The starting design is a 68-residue helical minibinder that rests its second, third and fourth helices against a mostly helical patch of its target, a YlxR domain-containing protein from the Terrabacteria group.

Starting design: NALRRLRRLSRSERTIVAMILNATEEMSRREMEAYFRLLIRQAEQAGETGLADALRVARELARRRFMQ

Target: MKPNYRRCISCRKVGLKQDFWRIVRVFPSGKVQLDEGMGRSAYICPQVTCLQAANKKNRLGRSLQASVPEALYQTLWQRLAPSHHQNQIPG

From binder helix 2, I16, M19, I20 and A23 gather around target W77, while binder N22 lies against target Q74. On helix 3, Y35 reaches target L80, A81 and P82. Binder L39 and Q42, joined by L51 from helix 4, surround target V48. All structures and binding effects here are model predictions, so experiments might show something different.

Each candidate is made from and compared with the working design, the best sequence up to that point, which is initially the starting design. Mutations always refer to the binder.

Q: What does A43T, on helix 3, do to computed binding?

A: It goes down, so alanine stays. Binder A43 only grazes target V48 and T49. Threonine adds a hydroxyl and a methyl group close to the backbone, which may crowd that spot. The candidate has no reliably modelled position on the target, so this is an inference from where the alanine sits.

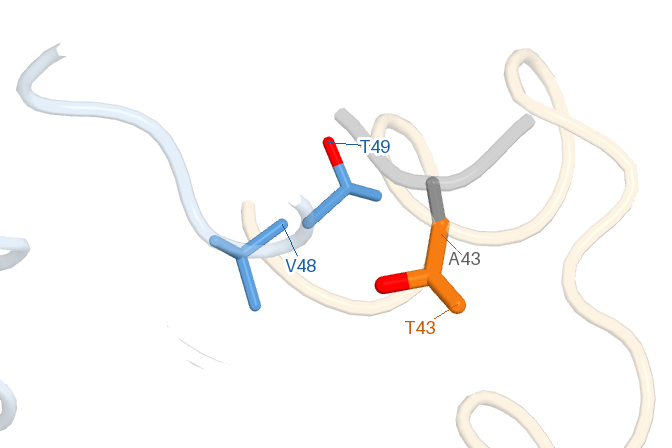
A43T is shown with the old side chain in gray, the new one in orange, and target V48 and T49 in blue. Here and below, any dashes link polar atoms that lie close in one sampled model; the text goes by what most predictions agree on, which may be fewer bonds.

Q: How does A23E, on helix 2, fare?

A: Computed binding goes down sharply, and the mutation is dropped. The methyl group of binder A23 nestles against target W77 and Q78. Glutamate's placement is uncertain, but a longer, charged side chain that prefers water probably suits this close approach to an aromatic ring poorly.

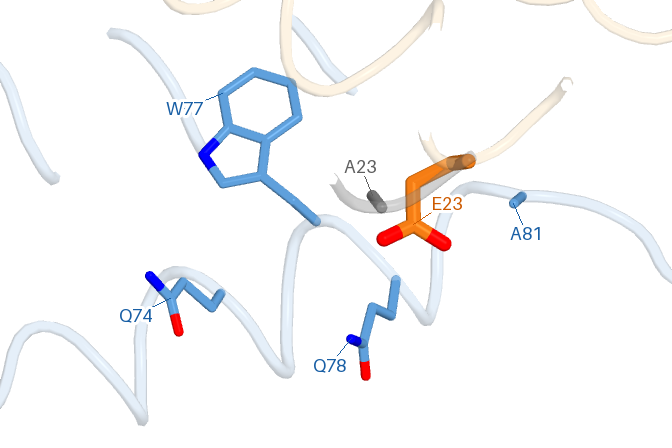
A23E is shown with target Q74, W77, Q78 and A81.

Q: What happens with a nonpolar side chain at the same position, A23L?

A: Computed binding goes down, though less than with glutamate, and alanine is kept. The model cannot say with confidence whether leucine preserves the contacts with target W77 and Q78. Because leucine is uncharged, the result suggests that size itself carries a cost here.

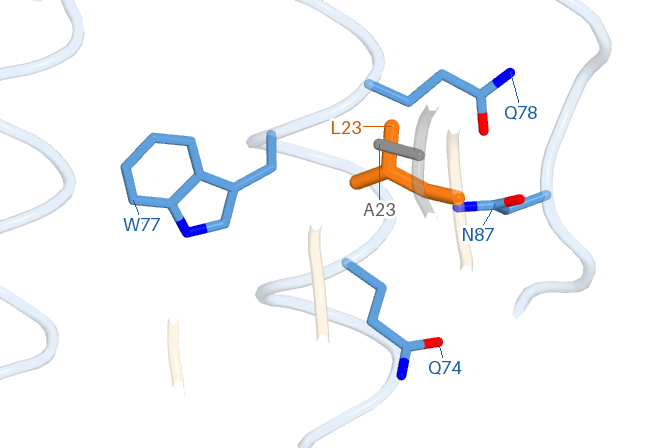
A23L appears beside target Q74, W77 and Q78.

Q: What follows from Q42M on helix 3?

A: Computed binding goes far down, leaving the working design unchanged. Binder Q42 lies against target Q47 and V48 and hydrogen-bonds to the V48 backbone. Methionine has a similar reach but lacks the amide that makes this bond. That loss is a likely cause, although there is no dependable structure of the candidate to check.

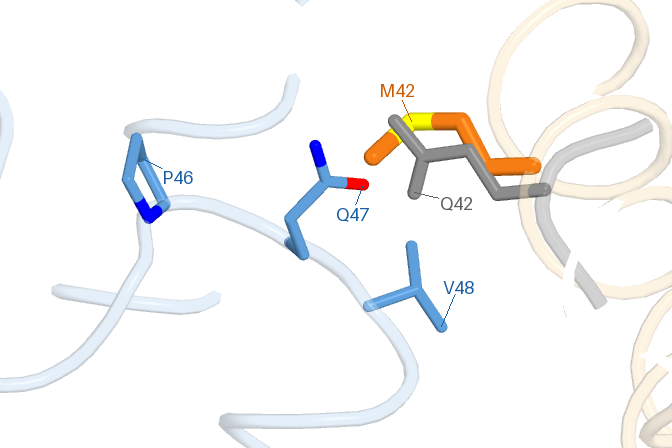
Q42M is drawn with target P46, Q47 and V48.

Q: Which way does M19A, on helix 2, move computed binding?

A: It goes down, and methionine is retained. Binder M19 touches target E70 and W77 and makes a backbone hydrogen bond to target Q74. Alanine could in principle keep a backbone bond, but it probably cannot cover the same surface. How the candidate sits is unresolved.

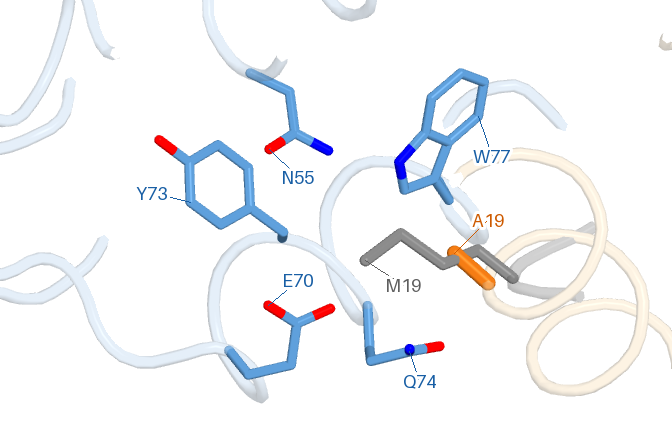
M19A is shown among target N55, E70, Y73, Q74 and W77.

Q: What is the effect of I16S, also on helix 2?

A: Computed binding goes up by a large margin, and I16S enters the working design. Isoleucine presses against target Q52 and W77. Serine still touches W77 and now hydrogen-bonds to Q52, while binder Q42 loses its contact with target Q47. A small hydroxyl-bearing residue may be a better neighbor for the Q52 amide than a branched hydrocarbon is. Relief of crowding beside W77 could also contribute, and this mutation does not separate the two effects.

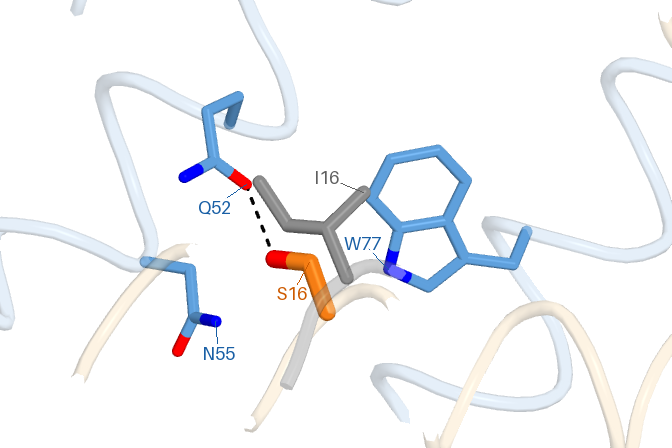
I16S appears with target Q52, N55 and W77.

Q: With I16S in place, how does L51Y on helix 4 compare?

A: It sends computed binding steeply down and is discarded. Binder L51 fits against target V48, T49 and Q52, where a compact aliphatic side chain complements the valine. Tyrosine's longer, rigid ring may not fit that space, though the modelled complex is too uncertain to show a clash.

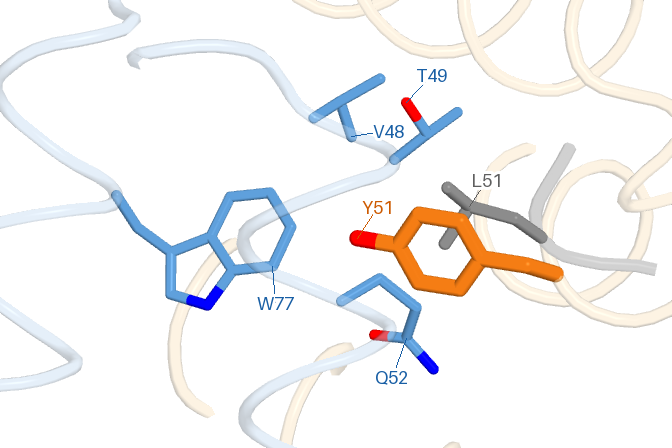
L51Y is drawn beside target V48, T49, Q52 and W77.

Q: What does A23N do on helix 2?

A: Computed binding goes down a long way, so A23 remains. Asparagine keeps alanine's contact with target Q78 and adds a hydrogen bond to the backbone of target Q74, but it loses the contact with target W77. Elsewhere, binder S12 gains a hydrogen bond to target Q52, and binder L39 reaches W77. These gains apparently do not repay the cost of putting a polar amide where a methyl group meets the ring.

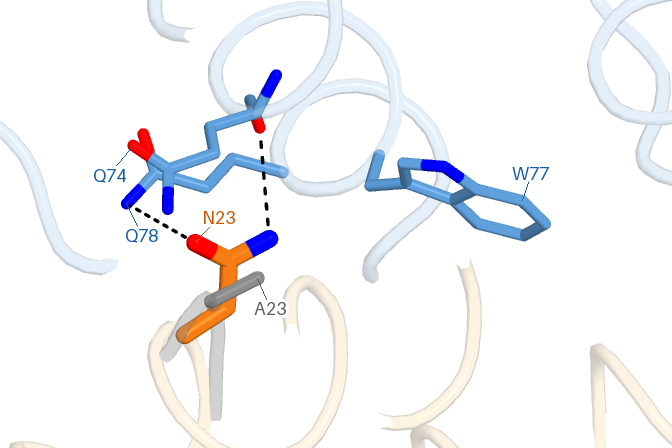
A23N is shown with target Q74, W77 and Q78.

Q: How does A23L behave now that the design carries I16S?

A: Once again computed binding goes down, and leucine is left out. This time its contacts can be read, and it touches target W77 and Q78 just as alanine does. Binder S12 trades its contact with target K56 for a hydrogen bond to target Q52, and binder L39 gains contact with W77. The extra bulk may nudge the binder into a less favorable seat.

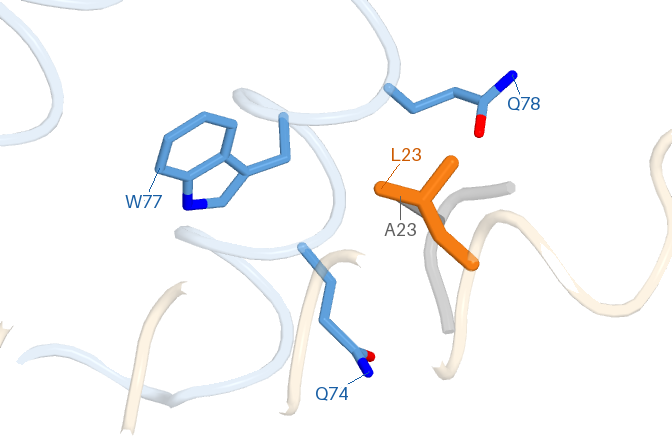
A23L, in the I16S design, appears with target Q74, W77 and Q78.

Q: What comes of L39W on helix 3?

A: Computed binding stays about level, and the working design keeps leucine. Tryptophan preserves the contacts with target V48 and L80 and extends to target A81. Binder M27 also reaches A81, and binder M19 gains a backbone hydrogen bond to target Q74. However, binder Y35 loses both its contact with L80 and its hydrogen bond to the target W77 backbone. The gains and losses plausibly cancel.

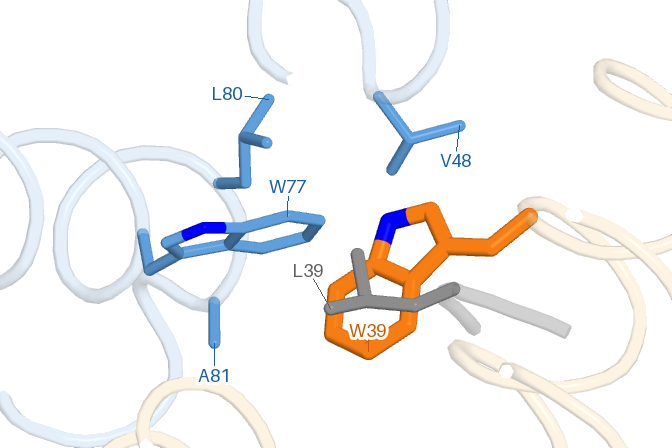
L39W is drawn with target V48, W77, L80 and A81.

Q: Where does A23Y, an aromatic residue on helix 2, take computed binding?

A: It goes far down, and the candidate is set aside. No trustworthy arrangement emerges for this complex. Tyrosine is probably much too large for the space alanine occupies against target W77 and Q78. Taken with glutamate, asparagine and leucine, it suggests that added bulk is costly here, and more so when it carries a polar group.

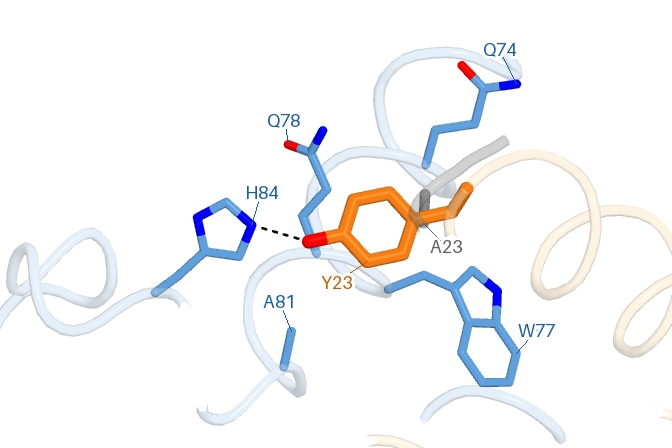
A23Y is shown among target Q74, W77, Q78, A81 and H84.

Q: How does the design respond to M19R on helix 2?

A: Computed binding goes down heavily, so M19 stays. In the working design, this methionine lies among target E70, Y73, Q74 and W77. Arginine could in principle pair with E70, but the model finds no convincing fit. Alongside M19A, the result suggests that the site needs nonpolar bulk and tolerates a partly buried charge poorly.

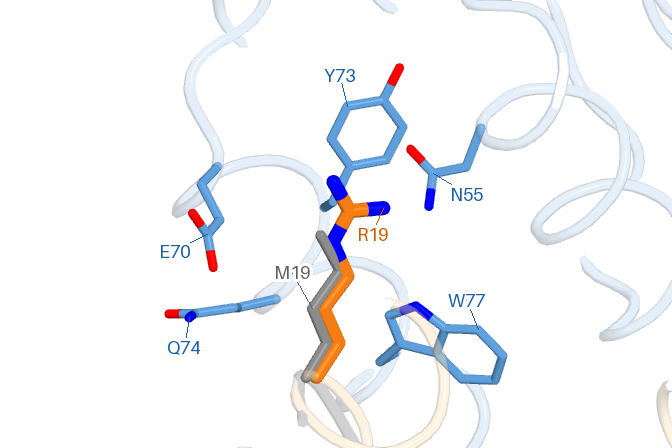
M19R is laid onto the earlier design's pose, with target N55, E70, Y73, Q74 and W77.

Q: What happens when Y35W exchanges one aromatic residue for another on helix 3?

A: Computed binding goes down sharply, and tyrosine is kept. Binder Y35 hydrogen-bonds to the target W77 backbone and rests on target L80 and A81. Tryptophan bonds to the L80 backbone instead, while touching L80, A81 and target P82.

The change spreads. Binder L39 loses target L80, and binder S12 leaves target K56 to hydrogen-bond with target Q52. Binder M19 gains a backbone bond to target Q74, and binder M27 meets target A81. Since the added contacts do not compensate, the particular reach of tyrosine's hydroxyl and the fit of its ring probably matter.

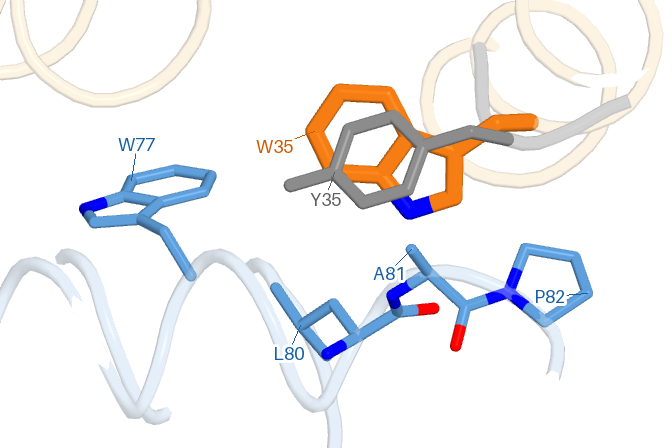
Y35W appears beside target W77, L80, A81 and P82.

Q: What is the result of E31V, also on helix 3?

A: The mutation drives computed binding far down and is not carried forward. Binder E31 lies against target H84, and the valine candidate cannot be placed reliably. That contact alone does not explain so large an effect. Losing a polar partner for the histidine may contribute, as may valine's weaker tendency to form a helix.

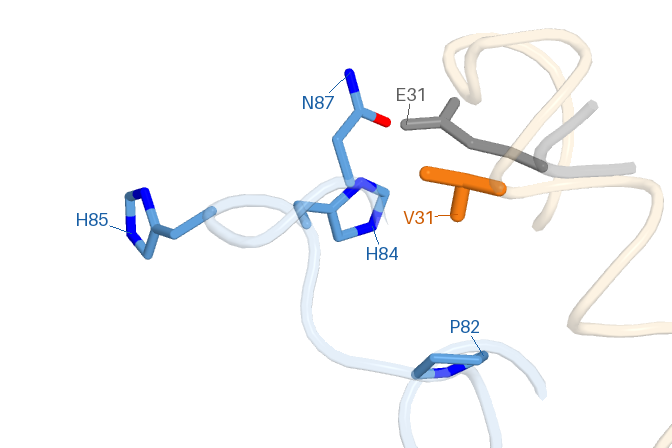
E31V is drawn with target P82, H84, H85 and N87.

Q: How does A18R, on helix 2, affect computed binding?

A: It goes up, and the working design becomes I16S/A18R. Binder A18 has no consistent contact with the target, whereas arginine reaches target E70 and forms a salt bridge. That pairing is the likely source of the gain. Unlike arginine at neighboring position 19, it adds a charge without removing a side chain that already fills part of the interface.

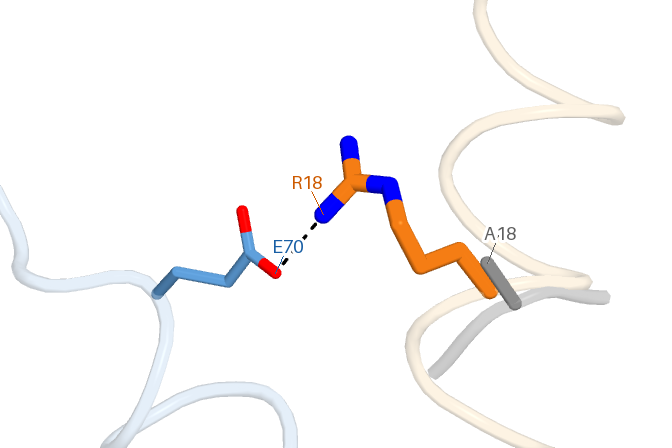
A18R is shown with target E70.

Q: What does N22D, one turn along helix 2, do to I16S/A18R?

A: Computed binding goes down greatly, so asparagine stays. Both side chains touch target Q74. Binder Q42 gains contact with target V48, but binder S12 loses target K56 and binder S16 loses a hydrogen bond that it makes to target N55 in the working design. These shifts do not clearly account for the drop. Aspartate's side chain cannot donate a hydrogen bond, and its negative charge may disturb the pairing of binder R18 with target E70.

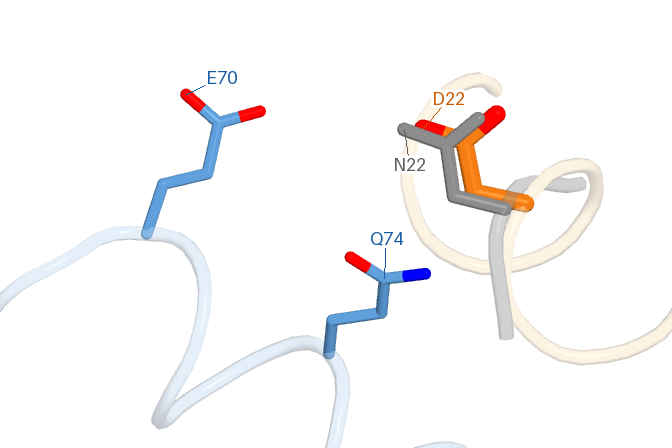
N22D appears with target E70 and Q74.

Q: What follows from I20A on helix 2?

A: Computed binding goes up, and I20A joins the working design. Alanine touches target W77, as isoleucine does. Binder L39 now reaches W77 too, and target Q74 gains a backbone hydrogen bond with binder M19 and a hydrogen bond with binder N22. The smaller side chain may let the binder settle more closely around the tryptophan. Binder S16 meanwhile gives up its hydrogen bonds to target Q52 and N55, which hints that serine's value lies partly in its small size.

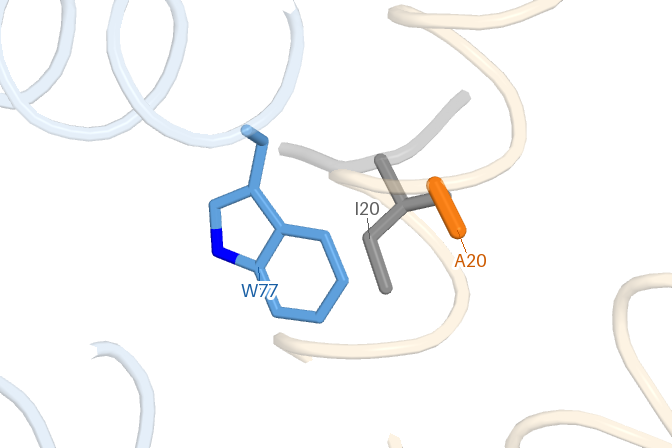
I20A is drawn beside target W77.

The best design of the series is I16S/A18R/I20A, whose computed binding is far above that of the starting design and whose interface is predicted with confidence.

Final design: NALRRLRRLSRSERTSVRMALNATEEMSRREMEAYFRLLIRQAEQAGETGLADALRVARELARRRFMQ

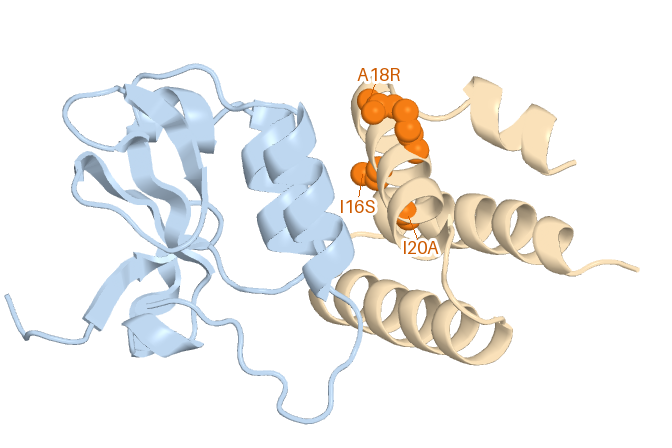
The whole final complex is shown with the target in pale blue, the binder in pale orange, and the side chains that differ from the start as orange spheres.

The predictions favor a binder that leaves room for target W77, with small side chains at binder positions 16, 20 and 23 (serine, alanine and alanine) and a long nonpolar methionine at 19. Beside this cluster, they favor arginine at 18 to pair with target E70 and a neutral asparagine at 22 to meet target Q74.

On binder helices 3 and 4, they favor Y35 and Q42, which hydrogen-bond to the target backbone at W77 and V48, and leucine at 51 against V48. Leucine suffices at 39, where tryptophan brings no predicted gain, and glutamate is preferred to valine at 31.

The changes to avoid, as modelled, are extra bulk at binder positions 23, 35, 43 and 51, a short or positively charged side chain at 19, negative charge at 22 or 23, and loss of the amide at 42. Added contacts alone are a poor guide on this target, where computed binding appears to depend most on a close, uncrowded fit around W77 and V48.